Redesigning a minibinder against an Acetobacter RelE/ParE family toxin

The target was a RelE/ParE family toxin from a type II toxin-antitoxin system of Acetobacter.

Target sequence: MSNQPILEPPYTFKIKKDVLKTLRKLDTPIRERFLSKLMERCYSPYVPSAALRGKLAGYYKIKVGGLRLIYTVVDQKMLLLVVLIDKRENDDVYS

Starting minibinder, 82 residues: QEEKYEEREYVVNALDKNGEPQTAIIFEFTRTDGKKKRKRPAMLFIEKEDGYYYTRPFRNLESVIEYLEKNYRGLKIKFKLQ

Modelled complex:
């Protein structure tokens, strides 16, 4: 459980229209988990284990339910830009 | 034990200060974990011309509506119970 005593995190986020459209089609628990994790990242957006590499260096992922949501941070504006949700299962999912 | 989520989604149609259409979406979540209910902040998503929704958390739905009434006109809010 996150210990977040304030409702206004240091960062806020903007979300691309098509990404929100996809989130709205997801099952409620999955949508809530994505939004909850986004709020947690708005308190601490730089998560090393979630950092992407290569062409997406500077971007971070949030994974829920076989999907991933991609954001980048604009520090001067204290802002996360949520730009992509990957609908394809190209992740390394091995059980 | 079981984890349950209640969600209310509201679709907002209004007019901005220039009389132009403004849309927004509000999510309310209540998480039930065992016997405890935990309300999450209400999330307001305001659609903008740049292809993004701008987001703001609020303490509760009442606070969202108060903000919307102060900043927009002709509010029409559709409540979705599910």
């Amino acid at each position: 459980m996150s210990n977040q005593p304030i409702l206004e995190p240091p960062y806020t986020f903007k979300i691309k229209k098509d990404v929100l459209k996809t989130l709205r089609k997801l099952d409620t628990p999955i949508r809530e988990r994505f939004l909850s994790k986004l709020m947690e990242r708005c308190y601490s957006p730089y998560v090393p284990s979630a950092a992407l590499r290569g062409k997406l260096a500077g971007y971070y992922k949030i994974k829920v339910g076989g999907l991933r949501l991609i954001y980048t941070v604009v520090d001067q504006k204290m802002l996360l830009l949520v730009v992509l949700i990957d609908k394809r299962e190209n992740d390394d999912v091995y059980s | 034990q079981e984890e349950k989520y209640e969600e209310r989604e509201y679709v907002v149609n209004a007019l901005d200060k220039n009389g132009e259409p403004q849309t927004a979406i509000i999510f309310e979540f209540t998480r039930t974990d065992g016997k405890k209910k935990r309300k999450r902040p209400a999330m307001l998503f305001i659609e903008k011309e740049d292809g993004y929704y701008y987001t703001r958390p609020f303490r509760n739905l009442e606070s969202v509506i108060e903000y919307l009434e102060k900043n927009y006109r002709g509010l029409k809010i559709k409540f979705k119970l599910q």

Every structure and binding outcome here was computed, and none was measured.

The first variant carried R40N, and its predicted affinity came out about level with the starting design. Binder R40, on strand 3, had formed a salt bridge with target E32, whereas asparagine only grazed target M39. Binder R38 took up a bridge to E32, which may have compensated. The starting design remained the current lead.

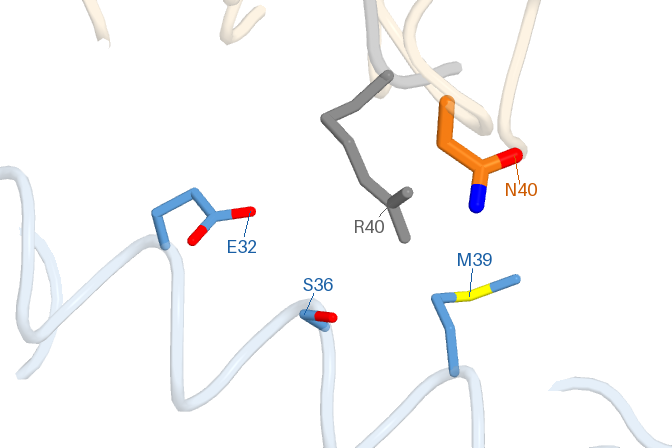
R40N beside target E32, S36 and M39, with the old side chain gray, the new one orange and target residues blue. The close-ups each come from a single predicted structure, whose polar contacts are dashed; the description keeps to bonds found in a majority of the models.

F58W made the binder bind worse in the prediction. Neither ring made steady contact with the target from this strand 4 position. Elsewhere, binder F27 lost target L35 and binder M43 traded target F13 for L35, so the bulkier ring may have acted indirectly, but the contacts gave no clear explanation.

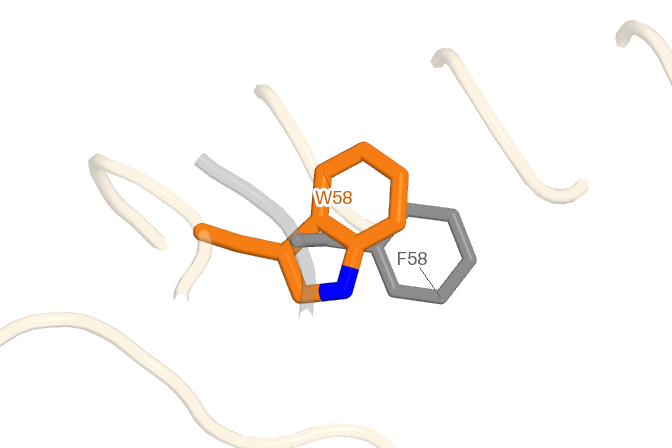
F58W, with no target residue near enough to be drawn.

For predicted binding, the combination of E7I, I25L, R40K and E47D was very harmful. On strand 1, binder E7 had hydrogen-bonded to target T28 and formed a salt bridge with target R31; isoleucine met target E32 and L35 instead. Binder K40 lost the bridge to target E32, while L25 stayed against target R24 and D47 kept the bridge to target K17. Losing the polar contacts of E7 was a plausible cause, though it was not tested alone.

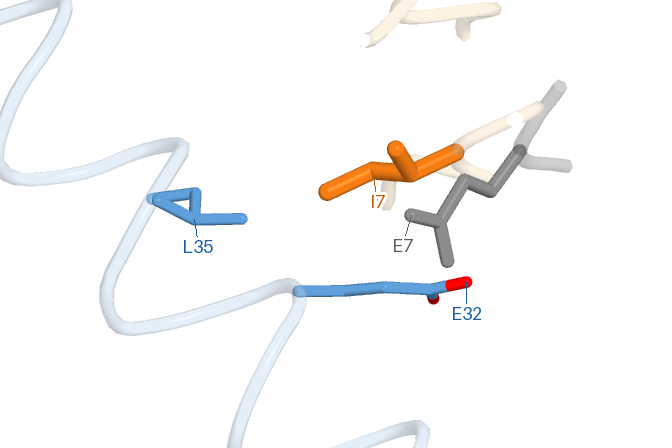
E7I near target E32 and L35, with the old binder laid onto the new pose.

Introduced into the current lead, G51S produced a loss in modelled binding. Binder G51, in the loop before strand 4, had shared a backbone hydrogen bond with target K17. Serine only skimmed target residues 14 to 17, and that bond passed to binder D50. Glycine allows backbone angles that other residues disfavor, and this loop may have depended on them.

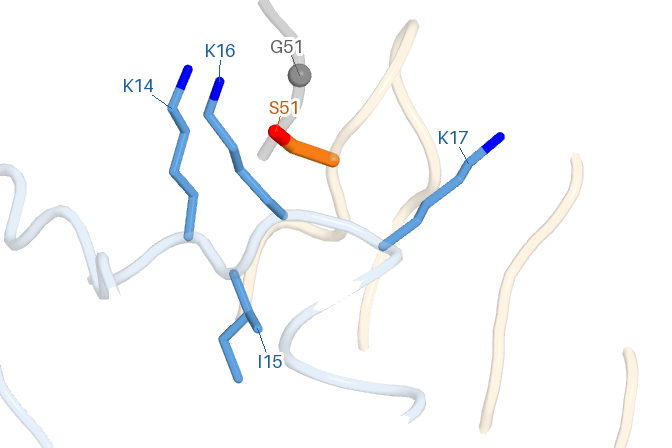
G51S near target K14, I15, K16 and K17, with the old binder overlaid on the new pose.

Y54W with R59F rendered the binder less potent in the prediction. On strand 4, binder Y54 had hydrogen-bonded to target K14; tryptophan still leaned on K14 but bonded to target T12. In the following loop, phenylalanine gave up the contact that binder R59 had made with target L7. Either change could have been responsible.

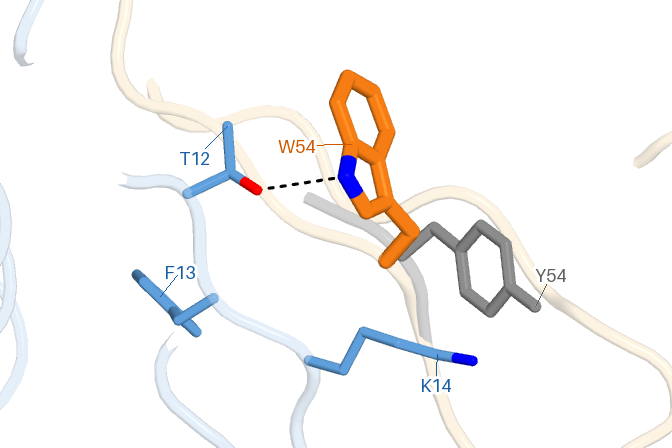
Y54W with target T12, F13 and K14.

With I25E, the binder was predicted to bind far less readily. Binder I25, on strand 2, had rested against target R24, and glutamate formed a salt bridge with it, while the bridge from binder R40 to target E32 disappeared. A charged group pays to shed water at an interface, and the new ion pair perhaps repaid neither that cost nor the lost nonpolar contact.

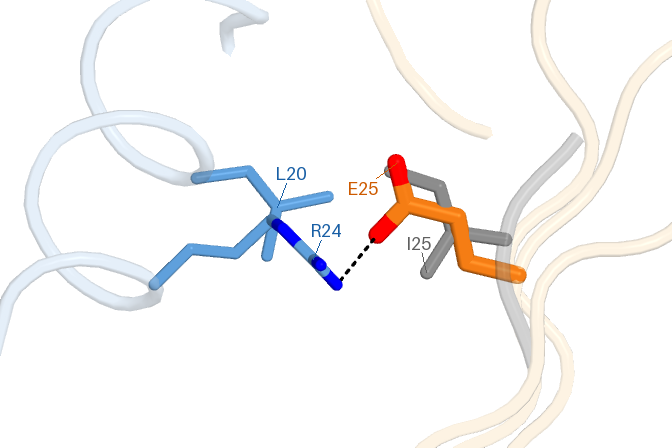
I25E with target L20 and R24.

Next came E47R, and predicted affinity went down. Binder E47, on strand 3, had formed a salt bridge with target K17. Arginine still touched that lysine but put positive charge beside positive charge. With no other contact changes apparent, swapping attraction for repulsion was the likely explanation.

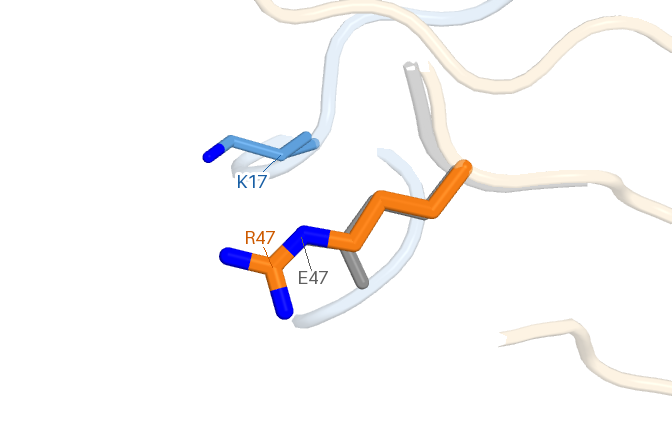
E47R beside target K17.

T55G made the design a better binder in the prediction. On strand 4, threonine had touched target F13 and hydrogen-bonded to its backbone; glycine kept only the bond between the two backbones. Elsewhere, binder R31 gained a salt bridge with target E40, while binder R40 lost its bridge to target E32. Removing the side chain may have let the surfaces settle differently, though the local contacts did not explain the gain. This variant became the current lead.

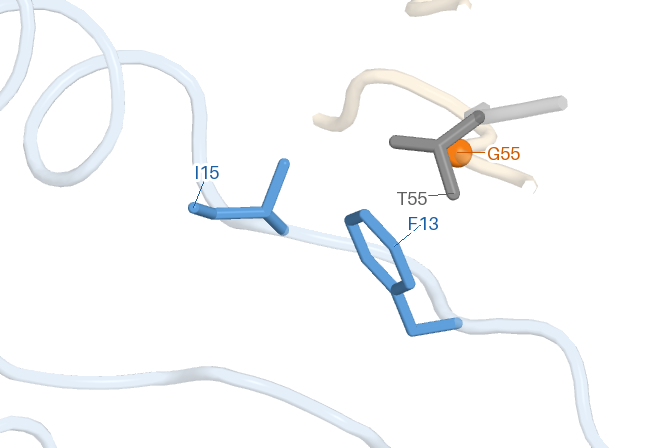
T55G with target F13 and I15.

Together, Y5W, Y53N, Y54L and R56A were harmful to predicted binding. Binder W5 lay more fully against target P29 and E32, but strand 4 lost side-chain contacts. N53 kept the backbone bond to target I15 yet no longer touched target K17, L54 only brushed target K14, and A56 gave up a salt bridge with target E8 and contact with target T12. These losses probably outweighed the gain, although their shares could not be separated.

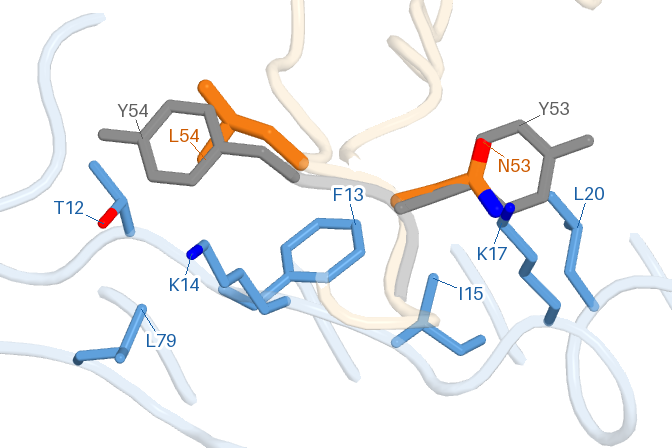
Y53N and Y54L with target residues including K14, I15, K17 and L20.

Introduced into the current lead, F27A, M43A, E47D and G55S produced a large loss in computed binding. Binder F27 had covered target R24, R31 and L35, and binder M43 had nestled against target F13, L35 and M39. Neither alanine held a steady contact. Binder D47 kept the bridge to target K17, and S55 kept the backbone bond to target F13. Stripping away nonpolar surface seemed the likeliest cause, though restoring a side chain at position 55 may have contributed.

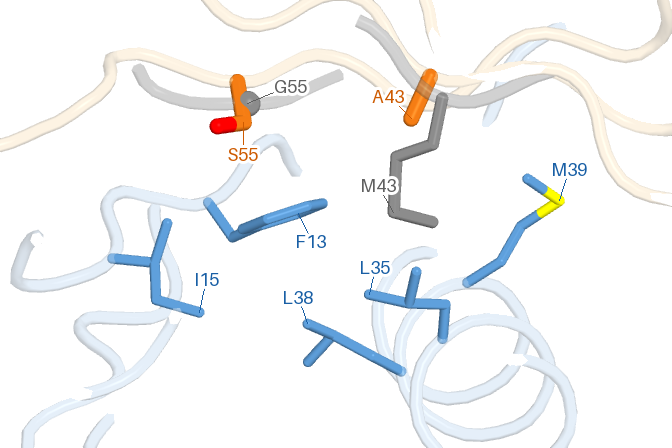
G55S and M43A with target F13, I15, L35, L38 and M39.

Y53W left the binder's expected potency about equal to that of the current lead. Like tyrosine, tryptophan lay against target K17 and L20 and kept the backbone bond to target I15. The larger ring apparently did the same job, and the substitution was not carried forward.

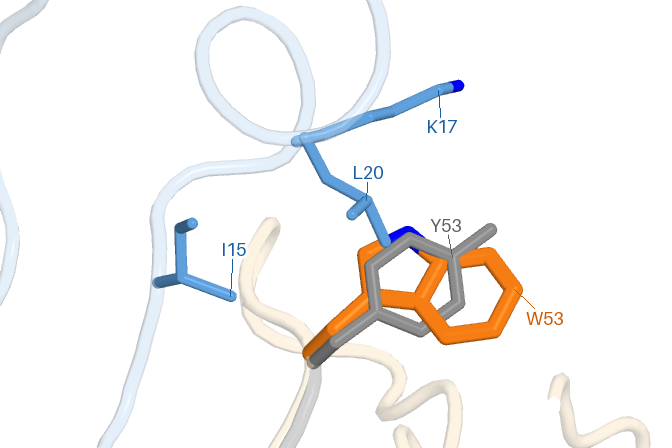
Y53W with target I15, K17 and L20.

Carrying K39F and P41L, both on strand 3, the binder was predicted to bind more readily. Binder P41 had touched only target M39, whereas leucine also reached L35 and S36 on the same target helix. Binder position 39 had no steady target contact before or after. Fuller coverage of the helix was a reasonable explanation, but neither substitution was tested alone. Both passed into the current lead.

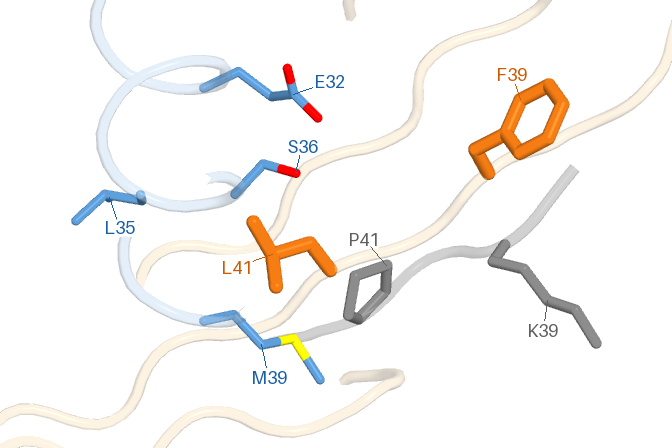
P41L and K39F with target E32, L35, S36 and M39.

The next variant combined R40K, L41F, E47D and V64L, and predicted affinity went up. Binder F41 retained leucine's contacts and added target E32, while D47 preserved the bridge to target K17. Binder positions 40 and 64 had no steady target contact either way, but binder F58 and R59 gained contacts with target E8. The broader ring may have helped, though the credit could not be divided. All four entered the current lead, including R40K and E47D, which had earlier appeared in a much poorer combination.

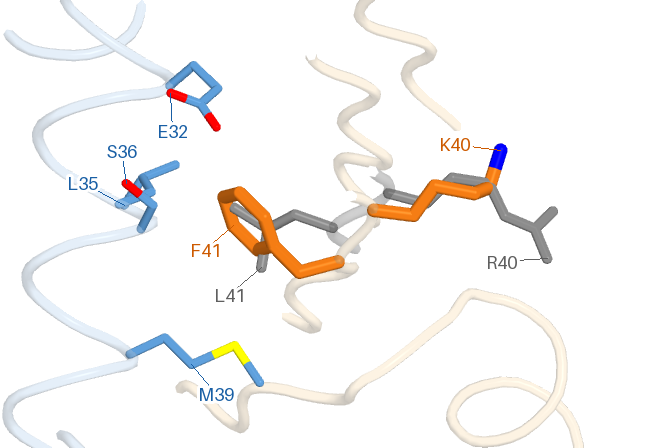
L41F and R40K with target E32, L35, S36 and M39.

R31K and F45E made modelled binding far worse. Binder F45, on strand 3, had sat among target F13, I15, L20 and L35, whereas glutamate scarcely reached L20. Lysine at binder position 31 also lost the arginine's salt bridge, by then with target E32. Offering a charge to a hydrophobic patch was probably costly, but both substitutions removed contacts.

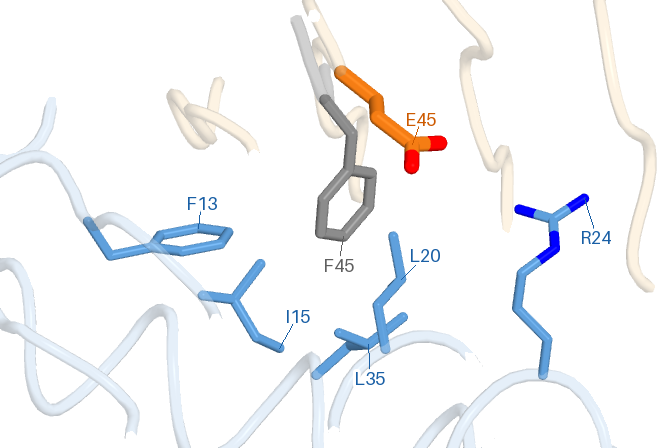
F45E with target F13, I15, L20, R24 and L35.

For predicted binding, F29Q, D47Q, G51E and Y53I were jointly harmful. On strand 2, binder F29 had spanned target R31, E32 and L35; glutamine kept only E32. Neutral Q47 lost the salt bridge to target K17. Binder E51 added a bridge to target K16 and kept the backbone bond to K17, so that bond did not strictly require glycine, and I53 preserved tyrosine's contacts. The losses at binder positions 29 and 47 may have outweighed the new ion pair.

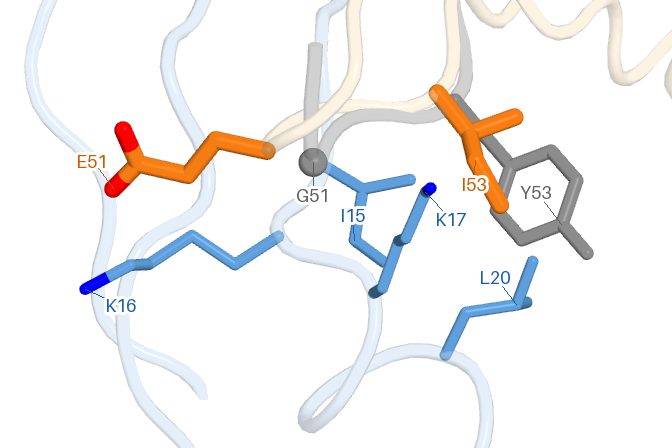
Y53I and G51E with target I15, K16, K17 and L20.

Added to the current lead, D50N and F58L produced a loss in predicted binding. Binder loop residue D50 had only grazed target K14, and asparagine made no steady contact. Leucine at binder position 58 touched target E8 as phenylalanine had, and binder E49 gained a bridge to target K14. These contacts did not explain the decline.

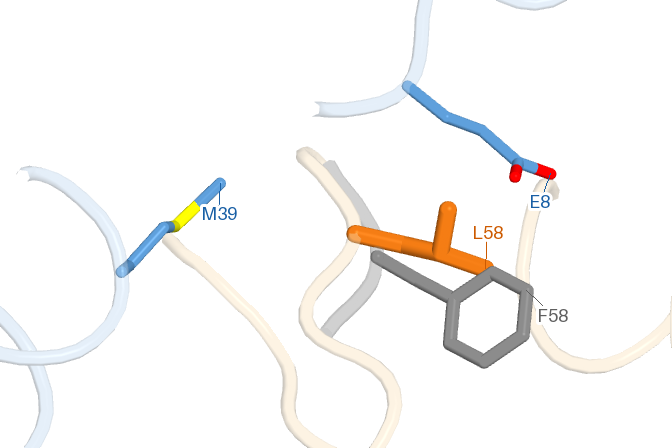
F58L with target E8 and M39.

The best design overall was therefore the lead carrying K39F, R40K, P41F, E47D, T55G and V64L relative to the start. It was predicted to bind far better than the starting design, with a confidently modelled interface.

Final sequence: QEEKYEEREYVVNALDKNGEPQTAIIFEFTRTDGKKKRFKFAMLFIDKEDGYYYGRPFRNLESLIEYLEKNYRGLKIKFKLQ

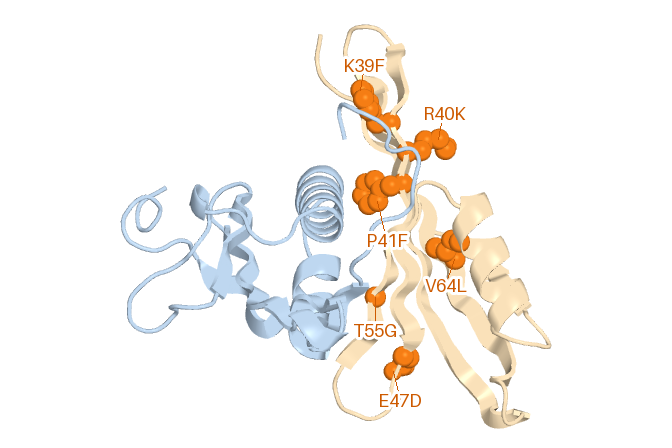
The final complex, with the target pale blue, the binder pale orange and side chains that differ from the start as orange spheres.

Against this target, the predictions favored large nonpolar side chains at binder positions 27, 29, 41, 43 and 45. In the best design, phenylalanines at four of these and methionine at 43 converged on target L35 and extended over target F13, I15, L20 and M39. Alongside them, binder G51, Y53 and G55 made backbone bonds to target K17, I15 and F13. Glycine was preferred at 51 and 55, while tyrosine and tryptophan served about equally at 53.

Around that core, the predictions favored complementary charges: binder E7 at target R31, E9 at target R24, an acid at position 47 facing target K17, and binder arginines 31 and 59 at target E32 and E8. They argued against a positive charge at binder position 47, glutamate at 25, tryptophan at 58, and combinations that shrank the nonpolar core or made it polar. A new salt bridge was not enough to ensure better predicted binding when nonpolar contact was lost with it.